A nanobody against 2-amino-4-hydroxy-6-hydroxymethyldihydropteridine pyrophosphokinase

The surface in question lies mostly in the C-terminal part of 2-amino-4-hydroxy-6-hydroxymethyldihydropteridine pyrophosphokinase, a folate-pathway enzyme, here from Pseudomonadota. Helices, strands and loops meet there, mixing nonpolar side chains with charged ones.

The target sequence: MLLIGIGANLPDREGRMPRHSVTAAIERLRTASSWSVDAVSRLWETAPVPISDQPWYVNAVVAAKTTLGVGEILNSLHDIENDFGRTRNRRWEARILDLDLLAHGPLVCGRDQLREPVVPHPRLAERAFVLLPLAEVAPGWRHPATGETVEAMIARLDPGQICRPLEA

The starting nanobody: QVQLVESGGGLVQPGGSLRLSCAASGRIDEFQWINWVRQPPGKGLEWVSGIFLAIDLKTYADSVEGRFTIIRDNDKKMVYLQMTSLKTEDTAVYYCARTYLLRGEFEYEGQGTQVTVSS

Predicted starting complex, target first:
Amino acid sequence: MLLIGIGANLPDREGRMPRHSVTAAIERLRTASSWSVDAVSRLWETAPVPISDQPWYVNAVVAAKTTLGVGEILNSLHDIENDFGRTRNRRWEARILDLDLLAHGPLVCGRDQLREPVVPHPRLAERAFVLLPLAEVAPGWRHPATGETVEAMIARLDPGQICRPLEA
Amino acid sequence: QVQLVESGGGLVQPGGSLRLSCAASGRIDEFQWINWVRQPPGKGLEWVSGIFLAIDLKTYADSVEGRFTIIRDNDKKMVYLQMTSLKTEDTAVYYCARTYLLRGEFEYEGQGTQVTVSS
Repeated sequence: MLLIGIGANLPDREGRMPRHSVTAAIERLRTASSWSVDAVSRLWETAPVPISDQPWYVNAVVAAKTTLGVGEILNSLHDIENDFGRTRNRRWEARILDLDLLAHGPLVCGRDQLREPVVPHPRLAERAFVLLPLAEVAPGWRHPATGETVEAMIARLDPGQICRPLEA
Repeated sequence: QVQLVESGGGLVQPGGSLRLSCAASGRIDEFQWINWVRQPPGKGLEWVSGIFLAIDLKTYADSVEGRFTIIRDNDKKMVYLQMTSLKTEDTAVYYCARTYLLRGEFEYEGQGTQVTVSS
């Protein structure tokens, strides 16, 4: 099972809000030849951490099947991110869309974070905006390194995070 | 939208038992926790127990573990708190509330139900 995280918190170059970018990214993932999409979470909105005047994030998780290796998956995700482009955020440029490789079946690699991509994603277990939508697409999912279920990880999250479904 | 209403409180002697009910007026998001929280006299809110509805994952505060049991009745859209071995310290107004994170910000809509444990 391939798990992909999707996030955006900035308007695109045409001024459209982050929910548009996340919705469009879901459609791009559905049409990519790299994988077959099995499930898509609801859109979730998430307050910035620490709480600030920054825009709220919109997040989703996608479950898919693929025969590709991690390197090919990452290249495909980066190509999609690049197609969405970048925008100005104060004094710097920031990506309009973030696509994260969350997990790839039983694969555990890059644990030292020195050379290779870290799979599963190293902060997956600490983030409500990953775990809540992940539980929707993969109920009972077990982290391949720890054996912990997604629901158990949710139960121990810092409750100071504010994450809820975005109203349709 | 969905409202939660508490009931089943009362006066009970120490060592006694009581079952509280939390009734939902409609469909509850399965990807939420239903929590029981209580407010002892003159004190703030204290979390008691929670259930994650999608898989019936239950958790309890240390002060009530082994004495209280949270129970879900899917057929009736009810969540119960079965309380046993009650102590005077359990005296409080009890509320049920739904959250996306365990012990997160509570959205409670009912008036609560009073539990009084007294000789």

Numbering runs sequentially along each chain and follows no antibody scheme. All the structures and binding changes here are computed, not measured. Each round makes its replacements in the best design so far, the baseline. Initially that is the starting nanobody, which cannot be placed on the target with confidence.

Round 1 makes D29->E and L101->T, and predicted association is disfavored relative to the baseline. One replacement lengthens an acid and the other makes a leucine smaller and more polar. Neither design docks reliably, so contacts cannot explain the difference.

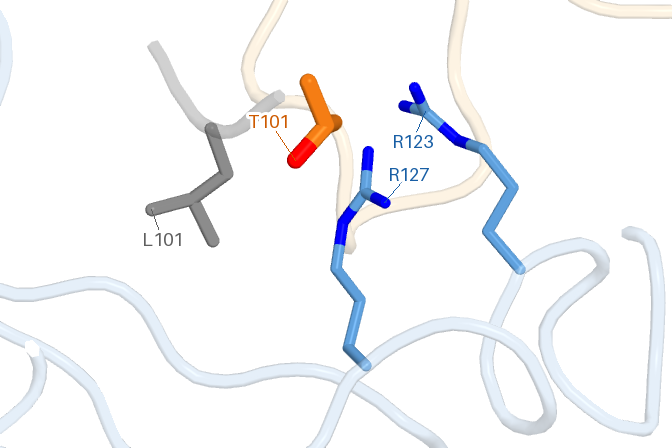
Binder L101->T with target R123 and R127; close-ups show the old side chain in gray, the new in orange and target residues in blue. Here and below, any dashes link polar atoms that lie close in one sampled model; a bond that most other predictions lack is treated as absent in the text.

Round 2 tries R103->I, and predicted affinity improves greatly. The binder now has a defined pose, with I103 against P159 in a target loop. An aliphatic side chain plausibly suits the proline ring, though there is no earlier pose to compare. This becomes the baseline.

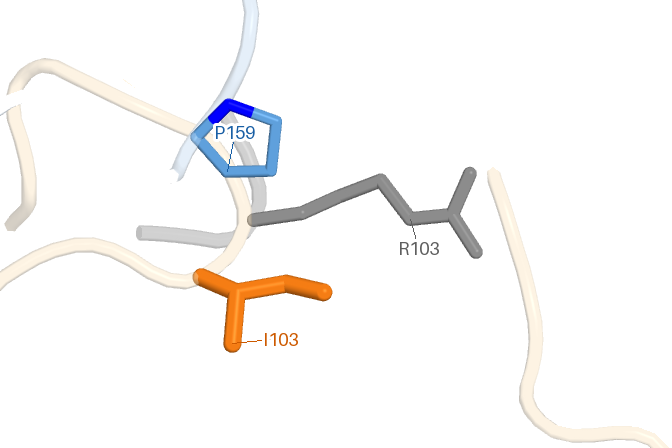
Binder R103->I with target P159.

In round 3, W33->F, F52->L and Y100->F produce a large loss in modelled binding. In the baseline, W33 rests on target A155, F52 on the helical E151, I154 and A155, and Y100 on W44, L132 and P165. The variant has no dependable pose. All three side chains shrink, so lost packing is a reasonable guess, but none can be singled out.

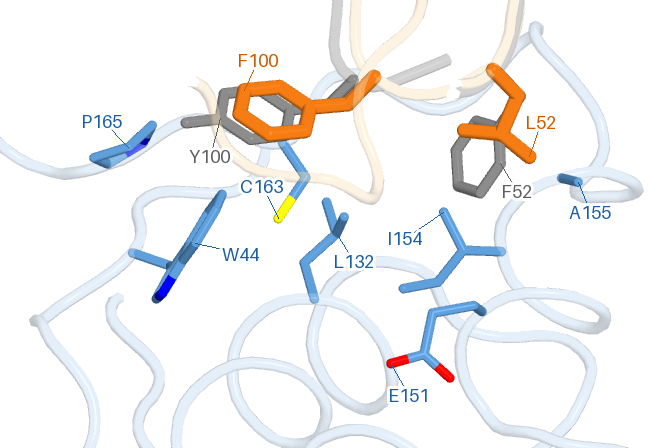
Binder Y100->F and F52->L with target W44, L132, E151, I154, A155 and P165.

Round 4 combines I55->N, Y100->W and I103->R for a predicted affinity gain. Where I55 only grazes target A152 and A155, N55 lies against E151. W100 keeps target W44 and P165 and trades L132 for R164, a strand surface that may suit the broad indole. The restored R103 just brushes target P159, so isoleucine is not essential in this setting. Elsewhere, binder W33 picks up target I154, L57 picks up E151 and L101 picks up A128, while binder F31 leaves W44, L132 and I154. The three replacements share the credit and are carried forward.

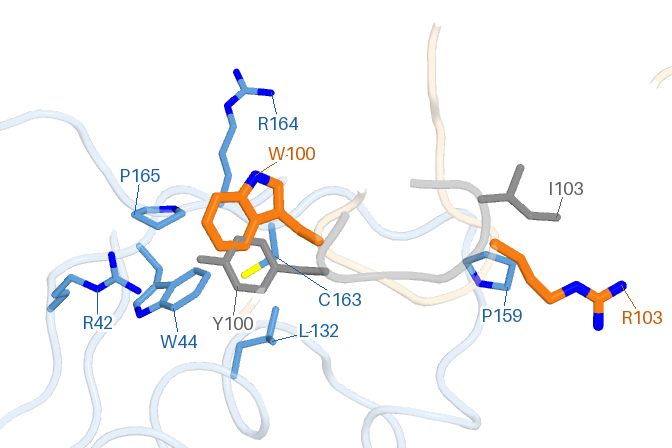
Binder Y100->W and I103->R with target W44, L132, P159, R164 and P165.

Introduced in round 5, F31->Y, W100->Y and R103->G impair predicted binding. Position 31 stays on target A135 and E136, position 100 stays on W44, R164 and P165, and position 103 still skims P159. The unchanged contacts do not explain the loss.

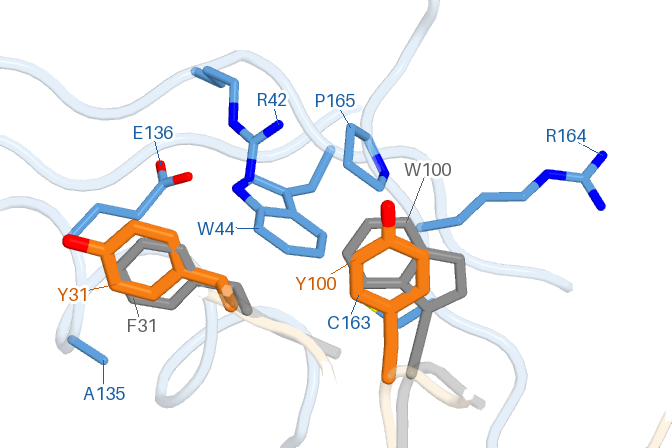
Binder W100->Y and F31->Y with target W44, A135, E136, R164 and P165.

With F31->V and E105->I in round 6, computed association is strongly disfavored. Baseline F31 lies on the target helix at A135 and E136, while E105 has no consistent partner. The variant cannot be placed reliably. Valine may be too short to reach the helix, although removing the binder's acid could also matter.

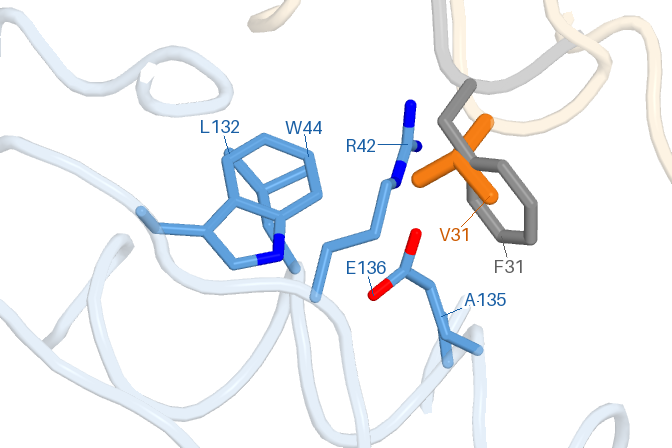
Binder F31->V with target W44, L132, A135 and E136.

Round 7 pairs W100->Y with L101->G, and predicted affinity is much diminished. Baseline L101 sits among target A128, L157, P159 and Q161, with W100 on the strands. The pose now becomes uncertain. Since tyrosine at 100 holds its place in round 5, suspicion falls on glycine, which removes the side chain and loosens the backbone.

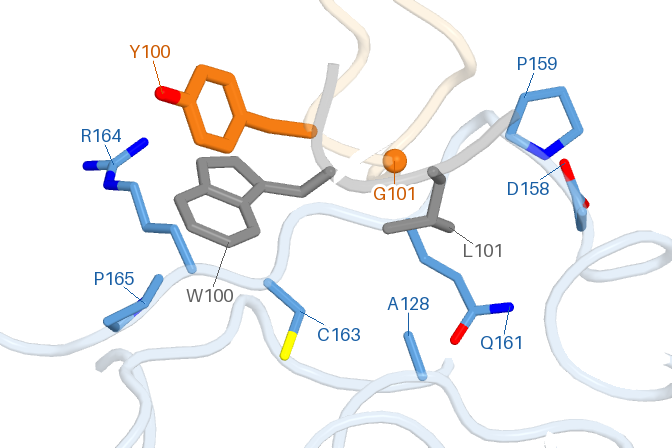
Binder L101->G and W100->Y with target A128, P159, Q161, R164 and P165.

In round 8, D29->S and W100->E produce a large loss in expected binding. Baseline D29 forms a salt bridge with target R42, which serine cannot reproduce, and glutamate puts a charge where the indole covers target W44 and P165. Either could be why no convincing pose remains.

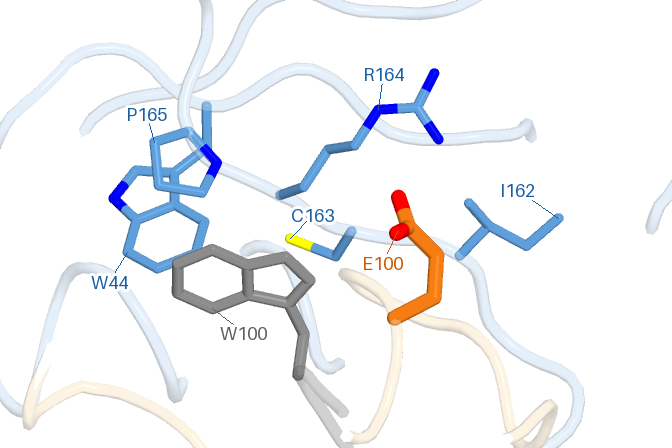
Binder W100->E with target W44, R164 and P165.

Round 9, with D29->Q and F52->Y, gives a steep fall in predicted affinity. Glutamine lacks the charge that pairs with target R42, and tyrosine adds a hydroxyl to a ring packed against target E151 and I154. The variant's placement is unresolved, and the two effects cannot be separated.

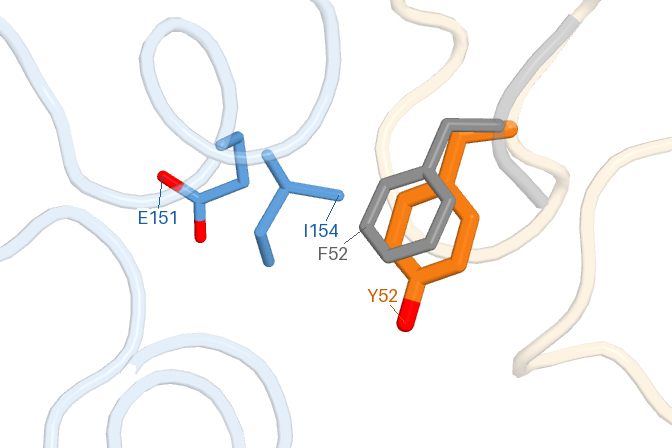
Binder F52->Y with target E151 and I154.

Introduced in round 10, L101->I and G104->S improve modelled binding. I101 keeps target A128 and Q161 but gives up L157 and P159, while S104 settles against P159, which glycine hardly reaches. Serine seems to take over the proline contact, though neither replacement is tested alone. Both enter the baseline.

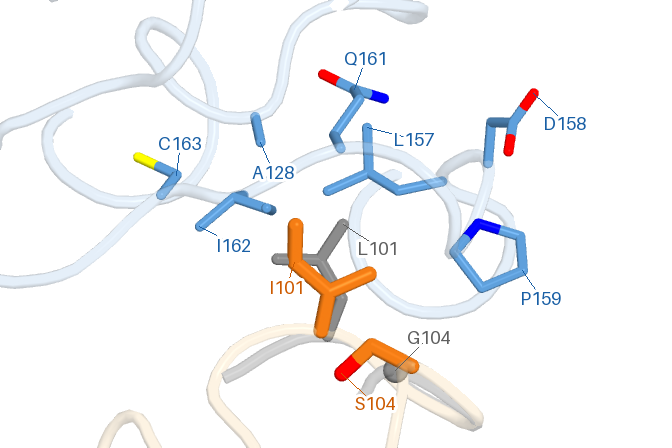
Binder L101->I and G104->S with target A128, L157, P159 and Q161.

For the round 11 binder, carrying D29->L, F31->Y and R103->F, predicted association is heavily disfavored. In the baseline, D29 pairs with target R42, F31 covers A135 and E136, and R103 grazes P159. The variant has no trustworthy pose. Y31 still docks in round 5, so the missing acid is a likelier cause, though F103 may contribute.

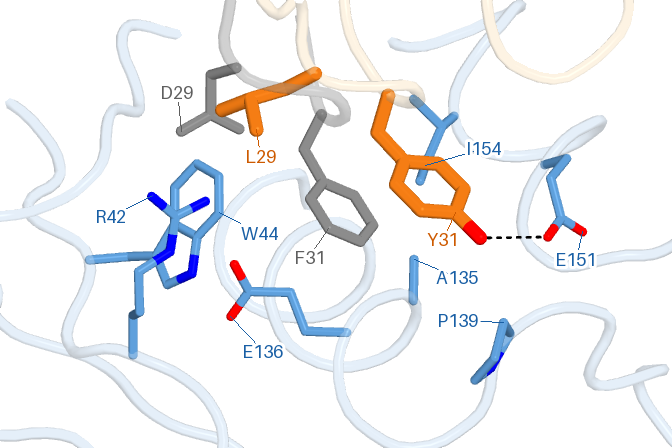
Binder F31->Y and D29->L with target R42, W44, A135 and E136.

Round 12 tests F31->M, and predicted affinity is about the same. Methionine keeps target E136, leaves A135 and reaches W44 and L132. A flexible hydrophobic chain apparently exchanges one patch of packing for a comparable one. The baseline keeps F31.

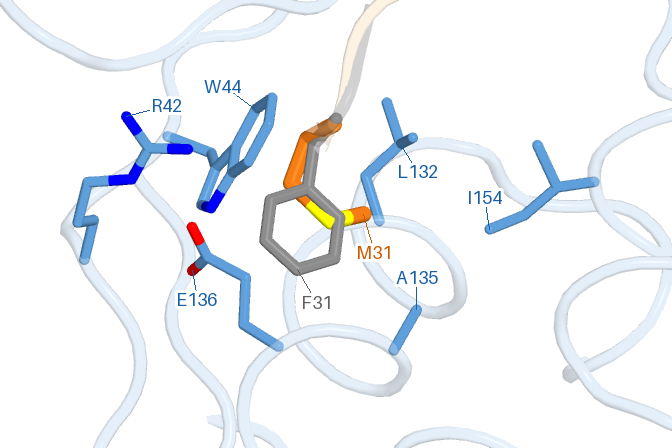
Binder F31->M with target W44, L132, A135 and E136.

In round 13, F31->R produces a large loss in computed binding. The ring's packing on target A135 and E136 gives way to an undefined pose. Although E136 might seem a partner for arginine, the charge probably fits poorly near the target's nonpolar W44 and L132 and its positive R42.

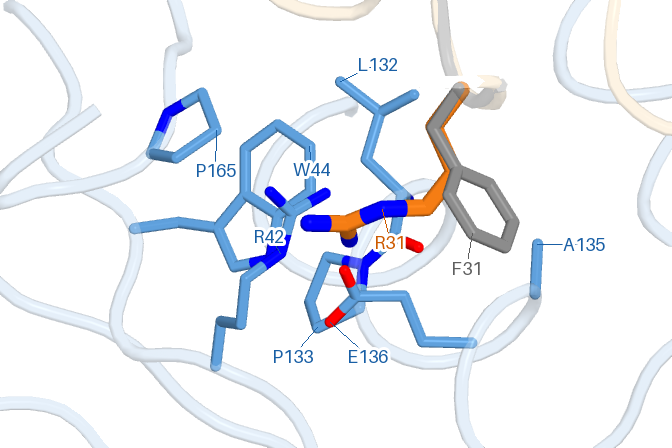
Binder F31->R with target R42, W44, L132, A135 and E136.

Round 14 brings L57->E and L102->F, and a sharp drop in predicted affinity. Baseline L57 rests on target E151 and L102 on A155, whereas E57 only skims A155, and F102 skims A155 and P159. Binder W33, N55 and S104 lose their packing on I154, E151 and P159, respectively. Binder F52 gains A155 and A54 gains E151, but binder R27 approaches the like-charged target R42. Repulsion between E57 and E151, or extra bulk at 102, may be shifting the interface.

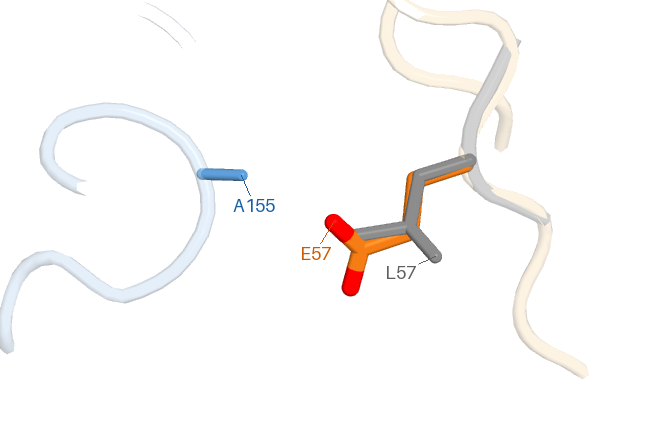
Binder L57->E with target A155.

Introduced in round 15, L102->N, R103->D and S104->G severely impair modelled binding. The pose changes: this stretch leaves target A155 and P159, with N102 landing on target V58 and L166, and D103 and S104 glancing off M17. A loop that loses its leucine and reverses a charge presumably matches the former site less well.

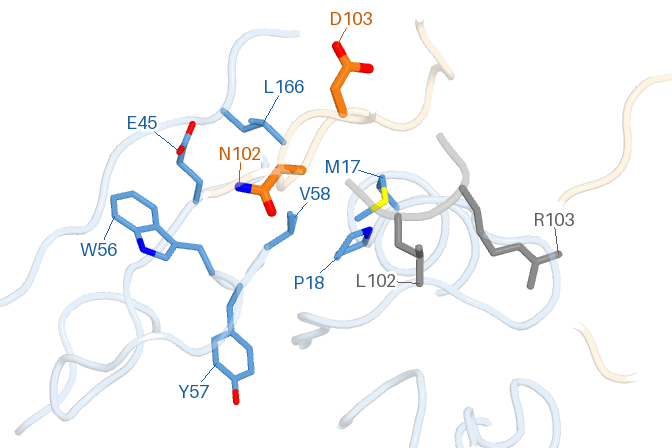
Binder L102->N and R103->D with target M17, V58 and L166.

With F52->Y and L102->N in round 16, predicted association is strongly disfavored. Baseline F52 and L102 lie along one target helix, covering E151, I154 and A155, and the variant finds no secure placement. Both replacements add polar groups that may be costly to bury, but neither is tested alone.

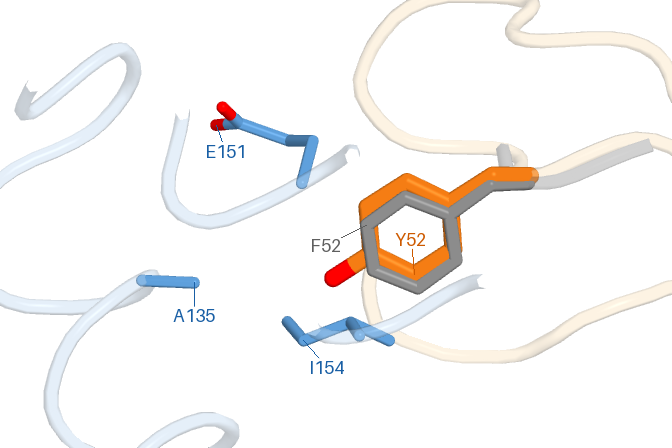
Binder F52->Y with target A135, E151 and I154.

The best design is the one from round 10, carrying I55->N, Y100->W, L101->I and G104->S, with position 103 back at arginine. Its modelled interface is confident, and its predicted binding is far better than that of the start.

Its sequence: QVQLVESGGGLVQPGGSLRLSCAASGRIDEFQWINWVRQPPGKGLEWVSGIFLANDLKTYADSVEGRFTIIRDNDKKMVYLQMTSLKTEDTAVYYCARTWILRSEFEYEGQGTQVTVSS

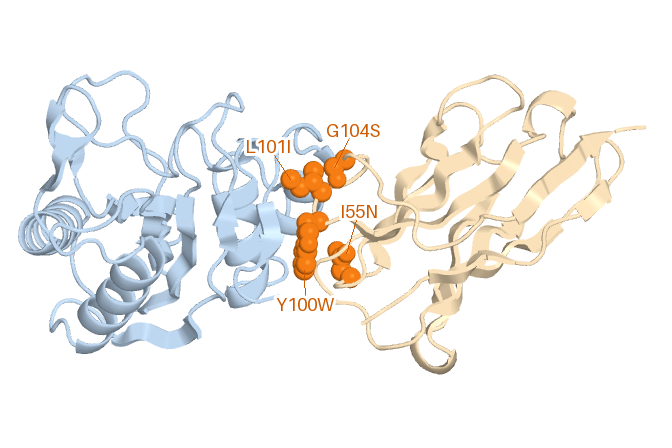
The final complex, with the target in pale blue, the binder in pale orange and side chains that differ from the start as orange spheres.

The predictions favor a largely hydrophobic binder face with an acid, D29, opposite target R42. They favor a large aromatic at 100 over target W44, R164 and P165, and phenylalanine or methionine at 31 beside target E136. The target helix bearing E151, I154 and A155 takes binder W33, F52, L57 and L102, along with the neutral, polar N55. Binder I101 supplies aliphatic packing on A128 and Q161, and the small S104 meets P159.

The clearest thing to avoid is arginine at 31. On the less direct evidence of combined replacements, the predictions also disfavor removing the acid at 29, shrinking the aromatics, adding an acid at 57 or 100, stripping the side chain from 101, and making 52 or 102 more polar.